A histidine sat on one of the strands of this binding site, with leucines and valines nearby and charged side chains on the surrounding strands and loops. It belonged to our target, a Streptomyces protein containing a bifunctional DNA primase/polymerase N-terminal domain, and the sequence used may represent just one domain.

The target sequence: MMSDPERGPGPQPPRWMPTGDESDLRPVGEWWDVIRTVEVIGLRAIDLLEEAGCQVGPVILHPESLEPRLYFLVPAGASSNWNEPDTVALGRTCHIVVPPITKTSPPGLHWRKPPSAPRVLSEREPLRRAIAKARRERRGRSPGSSRNGFH

The starting design, a 78-residue minibinder: PPPPPPGYSPAERRRRRIVRRMIAVLRRLVRRAKKAKKSEIEDIIIKAVASVESAKPYMNEEEKDIAADLLEELAALA

A model of the two together, with the target as the first chain:
């Protein structure tokens, strides 16, 4: 605690991370694939993964005014045969903008979950199950439900 | 393509580079779609739209129009 008796290599940003303080375009499919969700579903999926003790990889928040999106970084190849409704799976041929490691708040694209060493990504099947469960929960809470008035 | 004028900030140079690269990606997707089976085109469109959406905050109105024209070209192949 007062001293660090052993030092390993310090955390280093991933090689795909933009340098400096600016975002940059990165190919999908080289280091990771992407699963995109609407924000409300993706935020709930993060909670479900954490409650289950699953590691959550990097997540980019794109705060569009109409419908914000979360971009989950998953292992390269994981987008193949992805078929979860109301998500978009991105792999080779796609590109996305990646914010710099220091951009963790609005405005604009930023890390909702920053990358961590040692290169942890969200695993495909736990993420798919968490998204599916989040979607089921949302269907049970239809917009305009008067649950608020129950009290 | 001409060099950027003197006085472009590093942020403006980066913005322009992001947009130029995204437009090049879209042009490649259009070429791929012209060779694809009809059953594959909807997936290409969905992926192109998602890619463009990540870059929209960096686009000015002219650049958004160029991207929209490319997406319309994809849609016409469907």
């Amino acid at each position: 605690m007062m001293s660090d008796p052993e030092r390993g290599p310090g955390p280093q940003p991933p090689r795909w991370m933009p340098t400096g303080d600016e975002s940059d375009l990165r190919p999908v499919g080289e280091w990771w694939d992407v699963i995109r969700t609407v924000e409300v579903i993706g935020l709930r999926a993060i909670d479900l993964l954490e409650e289950a003790g699953c590691q959550v990889g990097p997540v980019i928040l794109h705060p569009e005014s109409l419908e914000p999106r979360l971009y989950f970084l998953v292992p390269a190849g994981a987008s193949s045969n992805w078929n979860e409704p109301d998500t978009v799976a991105l792999g080779r041929t796609c590109h996305i903008v990646v914010p710099p490691i220091t951009k963790t708040s609005p405005p604009g694209l930023h890390w909702r979950k920053p990358p961590s060493a040692p290169r942890v990504l969200s695993e495909r099947e736990p993420l798919r199950r968490a998204i599916a469960k989040a979607r089921r929960e949302r269907r049970g809470r239809s917009p305009g439900s008067s649950r608020n008035g129950f009290h | 393509p001409p060099p950027p004028p003197p006085g472009y900030s590093p942020a403006e140079r980066r913005r322009r580079r992001i947009v130029r690269r995204m437009i090049a990606v879209l042009r490649r997707l259009v070429r791929r779609a012209k060779k694809a089976k009809k059953s594959e085109i909807e997936d290409i469109i969905i992926k192109a739209v998602a890619s463009v959406e990540s870059a929209k905050p960096y686009m000015n109105e002219e650049e958004k129009d160029i991207a929209a024209d490319l997406l319309e070209e994809l849609a016409a192949l469907a």

Nothing here was measured: the structures were predicted, and every statement about binding was inferred from them.

The binder met the target with two helices. The first lay against the target's Glu22 to Arg26 stretch and reached that histidine, His95. The second ran past the target's Leu90, Cys94 to Val97, Arg36 and His62. Each variant carried one mutation and was compared with the parent sequence, meaning the best design up to that point.

We begin with E53Q, in the second helix. The binder's Glu53 had formed a salt bridge with the target's Arg36 and, through its backbone, a hydrogen bond to His62. This variant was strongly disfavored by the calculation. The binder adopted a different pose, with Gln53 hydrogen bonding to the target's His95. Glutamine has nearly the shape of glutamate but no charge, which suggested that the charge pair helped fix the helix in place.

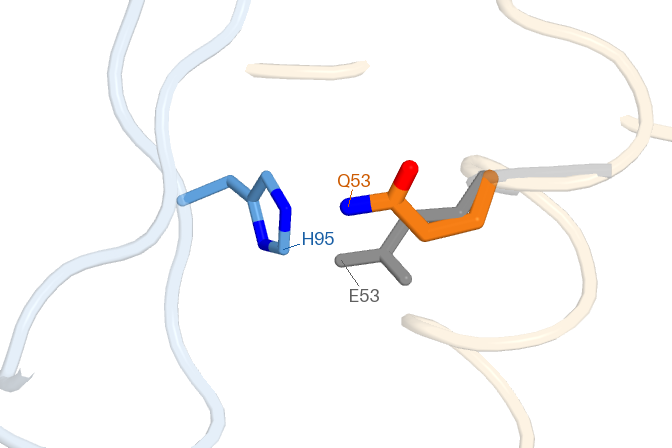
E53Q near the target's His95, with the parent superimposed; in the close-ups the old side chain is gray, the new one orange and target residues blue. Here and below, any dashes link polar atoms that lie close in one sampled model; some don't hold up in repeat predictions, and the text doesn't count them.

In the first helix, I18V shortened an isoleucine that had packed against the target's Ser23, Asp24 and Val97. The predicted effect was negative. Val18 reached only Asp24, and the binder's Tyr58 lost contact with the target's Leu109. The missing carbon probably left this part of the interface underfilled.

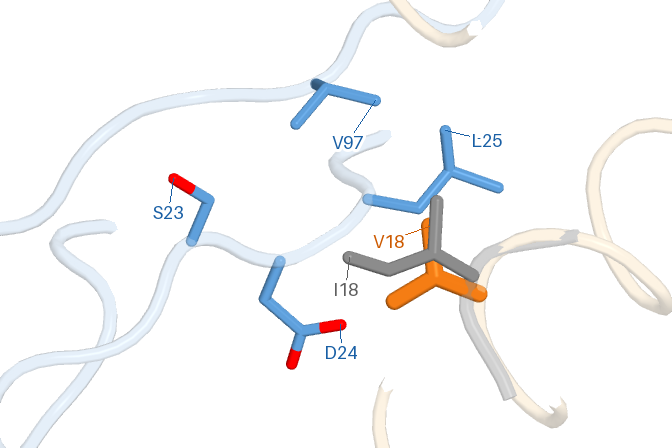
I18V with the target's Ser23, Asp24, Leu25 and Val97.

I18Y put an aromatic ring in that same space by the target's Ser23, Asp24 and Val97. It scored far below the parent sequence. No reliable pose emerged, so there were no contacts to read, but tyrosine may have been too bulky for the space.

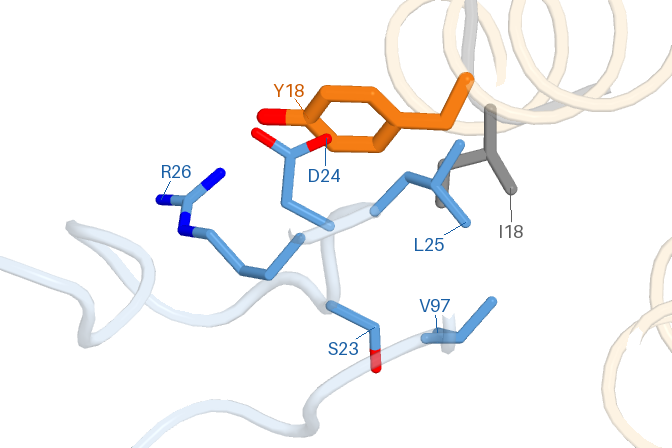
I18Y laid onto the parent's pose, with the target's Ser23, Asp24, Leu25, Arg26 and Val97.

E53S replaced the glutamate that paired with the target's Arg36 with a small polar residue. This mutation was expected to reduce affinity. Ser53 kept the backbone hydrogen bond to the target's His62, which needs no particular side chain, but the salt bridge was gone. Again, the lost charge was the likely cost.

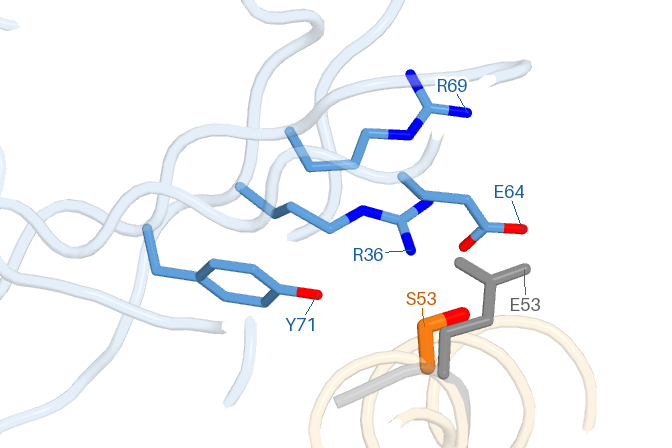
E53S with the target's Arg36, Glu64, Arg69 and Tyr71.

Next came V25A, trimming a first-helix valine that rested on the target's His95. The calculation favored it, and it became the parent sequence. Ala25 still touched His95, while the binder's Arg32 gained contact with the target's Thr93, and its Ala50 with Val88. The smaller side chain may have let the helices settle closer.

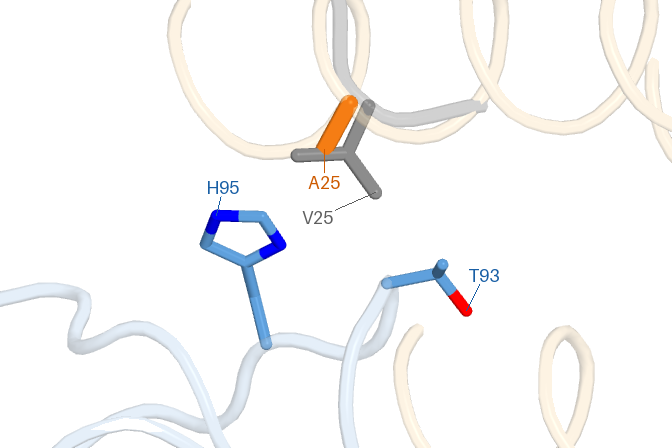
V25A with the target's Thr93 and His95.

I18V was then tried on this new background, where Ile18 lay against the target's Ser23 and Asp24. This time it was expected to hurt badly. The pose shifted, and Val18 packed on the target's Leu25. The binder's Arg14 and Arg17 lost their salt bridges to the target's Glu22, although Glu53 gained one to Arg69. The full length of isoleucine seemed to help hold the first helix in register.

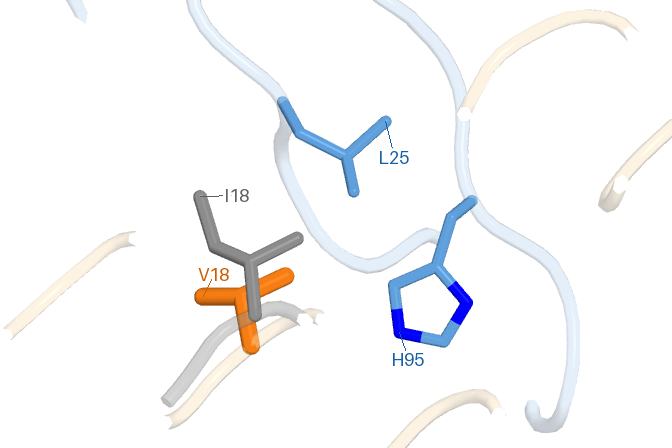
I18V near the target's Leu25 and His95, with the parent superimposed.

S51Y changed a second-helix serine that hydrogen bonded to the backbone of the target's His95. The predicted effect was strongly negative. The binder took up another pose, in which Tyr51 had no lasting contact with the target. Both residues carry a hydroxyl, but tyrosine holds it much farther out, and the ring probably could not fit so near the strand.

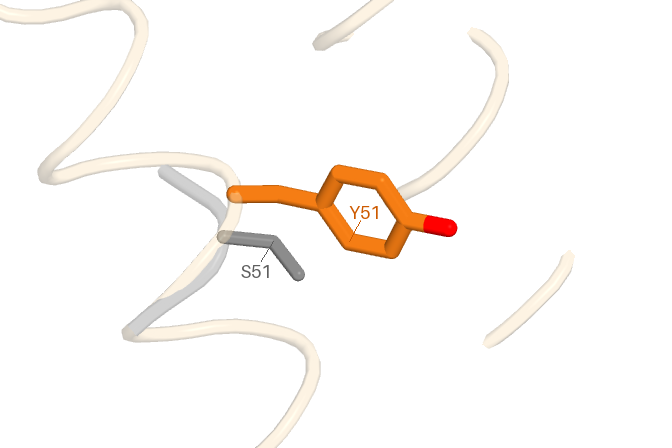
S51Y with the parent superimposed and no target residue close enough to draw.

One turn along, A55Q lengthened an alanine that only grazed the target's Val97. This variant was expected to reduce affinity sharply, and it gave no dependable pose. A light contact need not mean spare room: the long, polar glutamine may have crowded a hydrophobic spot.

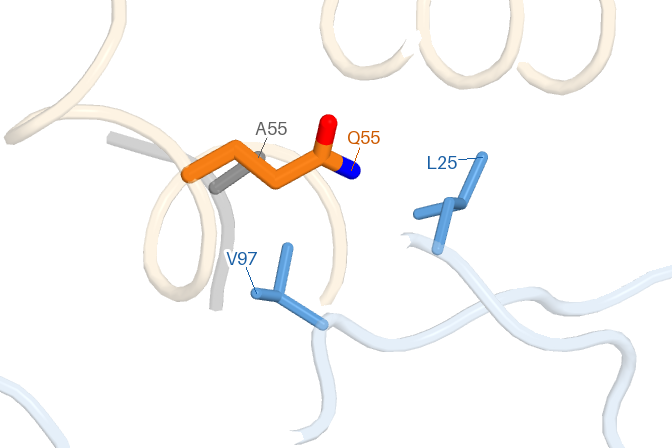
A55Q with the target's Leu25 and Val97.

I41V altered a second-helix residue that had no consistent contact with the target. It scored about level with the parent sequence and was not kept. Val41 also stayed clear of the target. Elsewhere, the binder's Arg14 gained a salt bridge to the target's Asp24 and Arg17 lost one to Glu22. A conservative change away from the interface apparently mattered little.

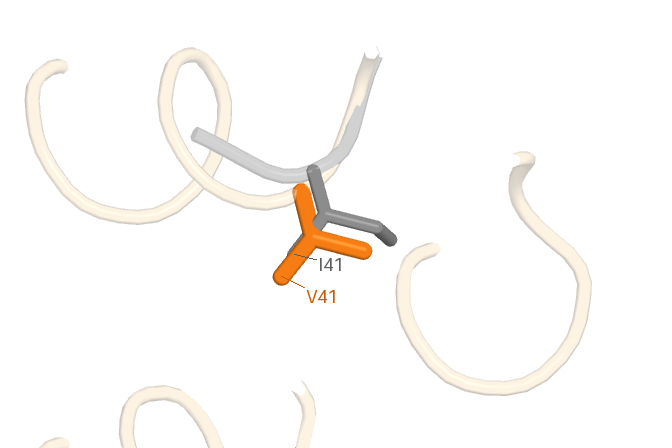
I41V, with no target residue close enough to draw.

R32H replaced the first-helix arginine that had come to lean on the target's Thr93. The calculation disfavored it. The pose changed, and His32 found no stable partner on the target. Histidine's shorter reach may have contributed, though so small a contact did not readily explain a new pose.

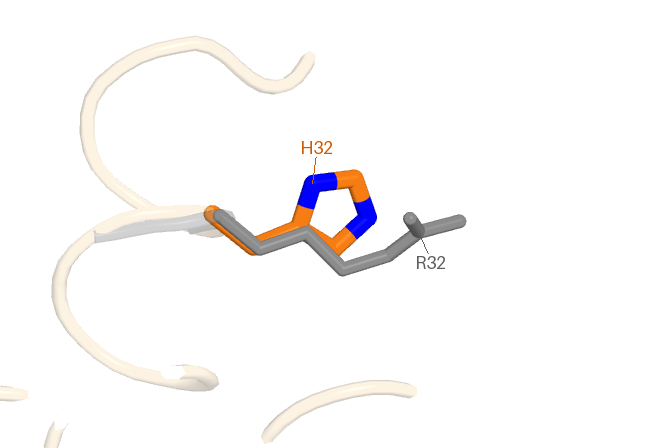
R32H with the parent superimposed and no target residue close enough to draw.

In the second helix, K47P put proline in place of a lysine that packed against the target's Leu90 and Cys94. It was expected to enhance affinity and was carried forward alongside V25A. Pro47 retained only the Leu90 contact. The binder's Arg17 also lost its salt bridge to the target's Glu22, while Ile18 let go of Ser23 and Arg32 of Thr93. A compact, nonpolar ring may have suited Leu90 better than a charged chain, but proline usually strains a helix, and the contacts did not account for the gain.

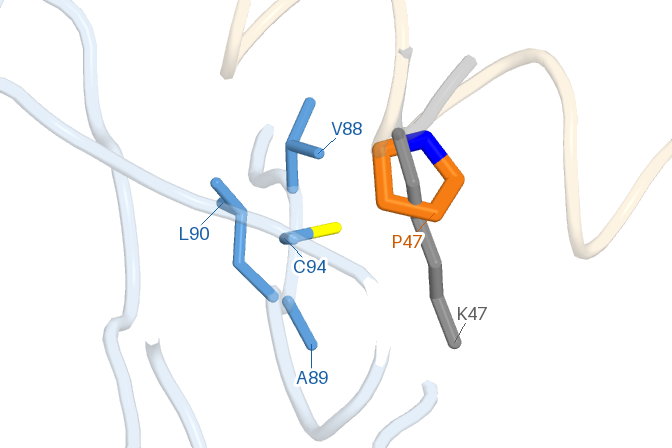
K47P with the target's Val88, Ala89, Leu90 and Cys94.

E53V brought a hydrophobic side chain to the position that bonded with the target's Arg36 and His62. It scored well below the parent sequence, by a large margin. In the resulting, different pose, Val53 merely brushed the target's His95. Glutamine, serine and valine had all given up the salt bridge, pointing to negative charge as the common need.

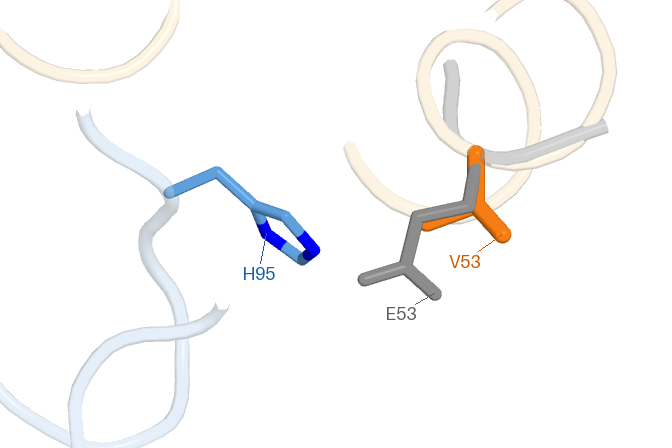
E53V near the target's His95, with the parent superimposed.

Farther along that helix was Y58K. The binder's Tyr58 had hydrogen bonded to the target's Ser23 and packed on Val97. The mutation was heavily disfavored by the calculation, and the complex could not be modelled with confidence. A flexible, charged lysine was probably a poor substitute for a flat ring against valine.

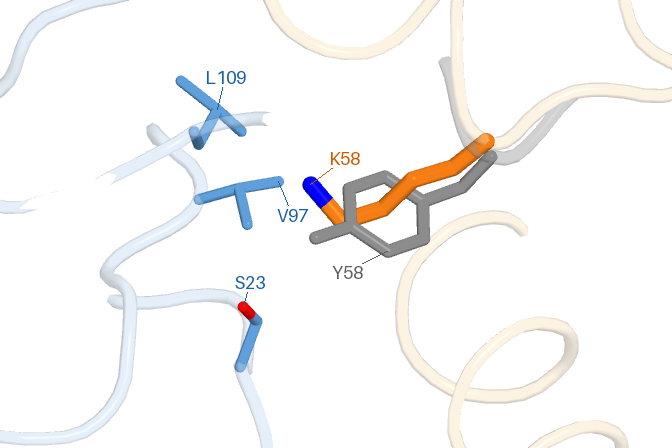
Y58K laid onto the parent's pose, with the target's Ser23, Val97 and Leu109.

M22F exchanged a first-helix methionine, lying against the target's Leu25 and His95, for phenylalanine. A large loss of affinity was predicted. Yet Phe22 touched the same residues, and the binder's Tyr58 added packing on the target's Ser23, so the contacts offered no explanation. Perhaps methionine could bend to fit where a rigid ring could not.

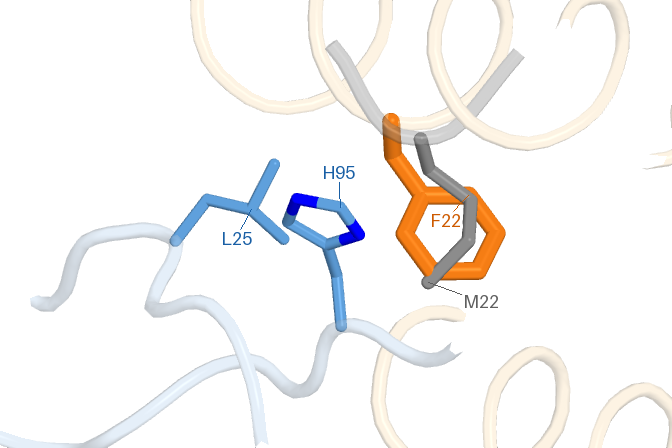
M22F with the target's Leu25 and His95.

Y58I swapped the tyrosine that met the target's Ser23 and Val97 for a purely hydrophobic residue. It was expected to hurt a great deal. Ile58 made no persistent contact, and the binder's Ala50 came away from the target's Val88. Hydrophobicity alone did not appear sufficient, since isoleucine lacks both the reach and the hydroxyl of tyrosine.

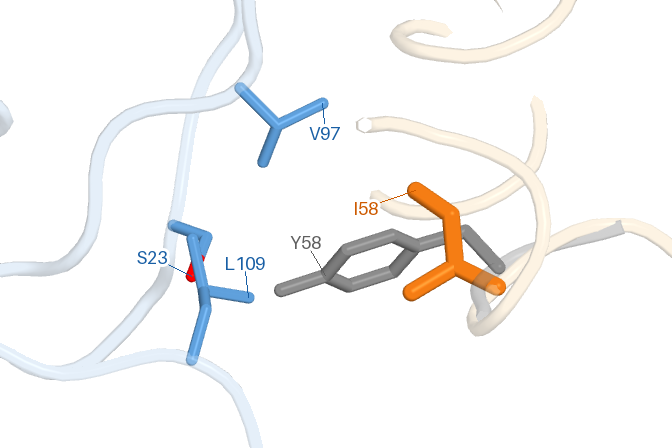
Y58I with the target's Ser23, Val97 and Leu109.

R17D reversed the charge of a first-helix arginine that formed a salt bridge with the target's Asp24. The predicted effect was positive, and this variant became the parent sequence. Asp17 now sat near Asp24, a pairing that would ordinarily repel. However, the binder's Arg14 gained a hydrogen bond to the backbone of the target's Ser23, and the backbone of Ser54 gained one to His62. Those may have outweighed the repulsion. An aspartate might also have steadied this arginine-rich helix by pairing with its neighbors.

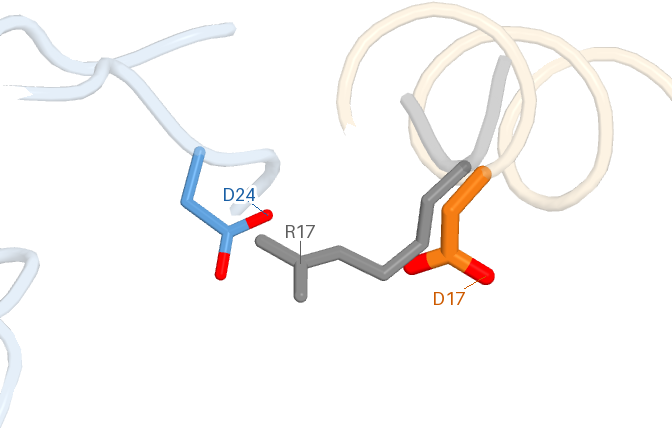
R17D with the target's Asp24.

One turn earlier, R14E made a similar reversal, at the arginine that packed on the target's Glu22 and bonded to the Ser23 backbone. It scored far below the parent sequence. Glu14 had no firm contact, Asp17 moved away from the target's Asp24, and the binder's Leu29 and Pro47 lost Thr93 and Leu90, respectively. Glutamate cannot donate arginine's hydrogen bond, and a further negative charge facing this acidic stretch was probably repelled.

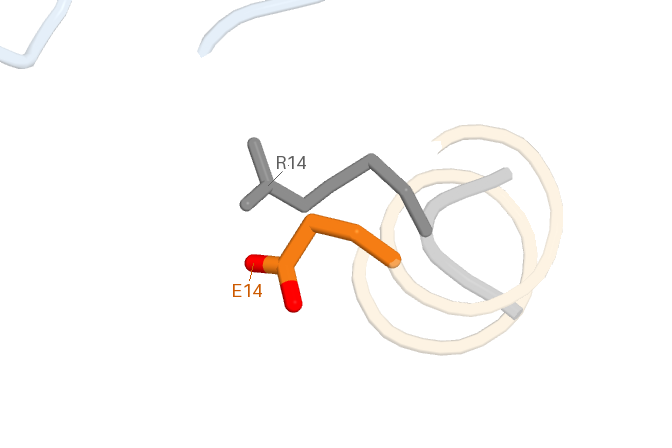
R14E with the parent superimposed and no target residue close enough to draw.

Y58T placed a small hydroxyl-bearing residue where Tyr58 bonded to the target's Ser23 and packed on Val97 and Leu109. The calculation strongly disfavored it and produced no trustworthy pose. Taken with lysine and isoleucine, this suggested that the position needed the long aromatic side chain, and that a hydroxyl alone would not do.

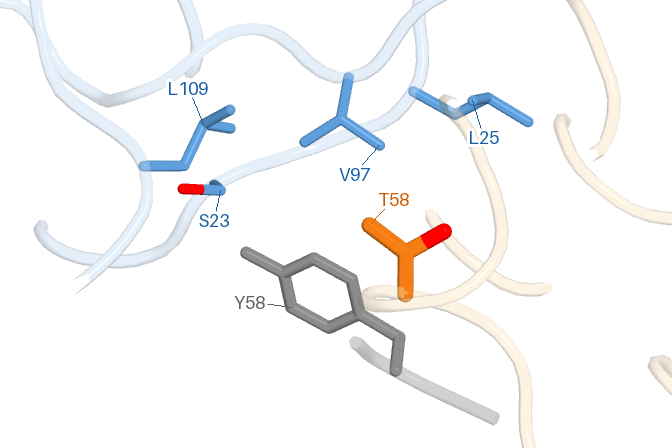
Y58T with the target's Ser23, Leu25, Val97 and Leu109.

I18N introduced a polar residue where the binder's isoleucine now rested on the target's Asp24 and Leu25. It was expected to reduce affinity greatly. Asn18 hydrogen bonded to Asp24 and the Leu25 backbone while still packing on Leu25. The binder's Arg15 also gained a salt bridge to the target's Glu22, and Tyr58 packed on Ser23. But Arg14 lost its bond to the Ser23 backbone, Arg21 lost its salt bridge to Asp24, and Asp17 drew away from Asp24. The new polar contacts apparently could not replace isoleucine's nonpolar fit and the bonds around it.

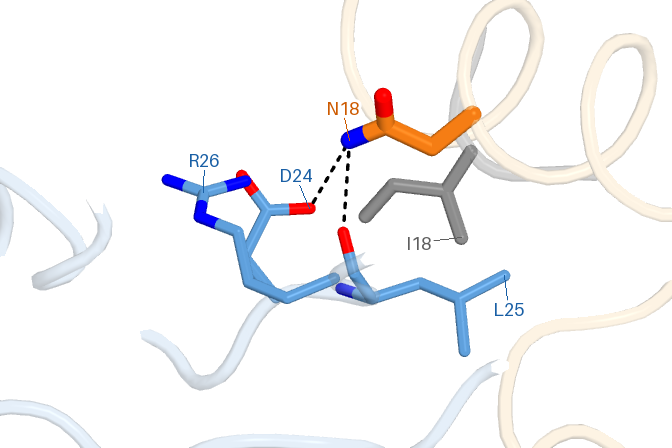
I18N near the target's Asp24, Leu25 and Arg26, with the parent superimposed.

The best design overall therefore combined V25A, K47P and R17D. It scored far above the starting design, and its interface was predicted with confidence.

The final sequence: PPPPPPGYSPAERRRRDIVRRMIAALRRLVRRAKKAKKSEIEDIIIPAVASVESAKPYMNEEEKDIAADLLEELAALA

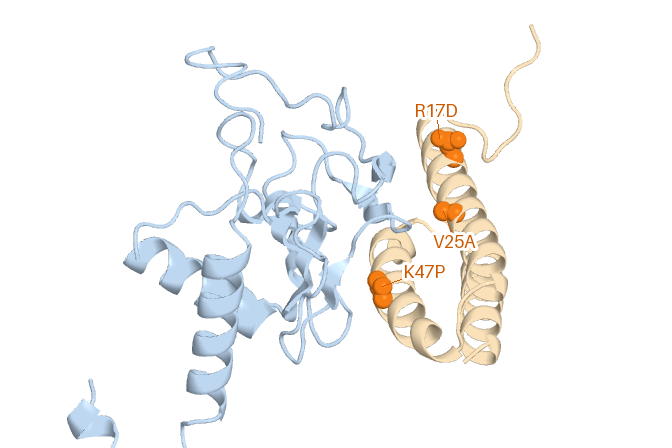
The whole final complex, with the target pale blue, the binder pale orange and the side chains that differ from the start as orange spheres.

So what did this target want from a binder? On the first helix, the predictions favored Arg14 beside the target's Glu22 and Ser23, a medium-sized hydrophobic Ile18 against Asp24 and Leu25, and a flexible Met22 between Leu25 and His95. At binder position 25 they preferred alanine to valine, and at 17, aspartate to arginine. The binder's Arg21 kept a salt bridge to the target's Asp24, though it was never varied.

On the second helix, they favored a negative charge at position 53 for the target's Arg36, and tyrosine at 58 to span Ser23, Val97 and Leu109. Small residues suited the closest approach, with Ser51 bonding to the target's His95 backbone and Ala55 near Val97, and proline was preferred to lysine at 47, over Leu90. The binder's Ala50 and Ser54, both untested, fitted that pattern, lying against the target's Val88 and Leu90 and its Ile96 and Val97, respectively.

The predictions argued against the larger side chains tried at binder positions 18, 22, 51 and 55, against a shorter or polar residue at 18, and against an acid at 14, histidine at 32, a neutral residue at 53 or loss of the ring at 58. Above all, they favored a close fit of both helices, even where it meant giving up an attractive individual contact.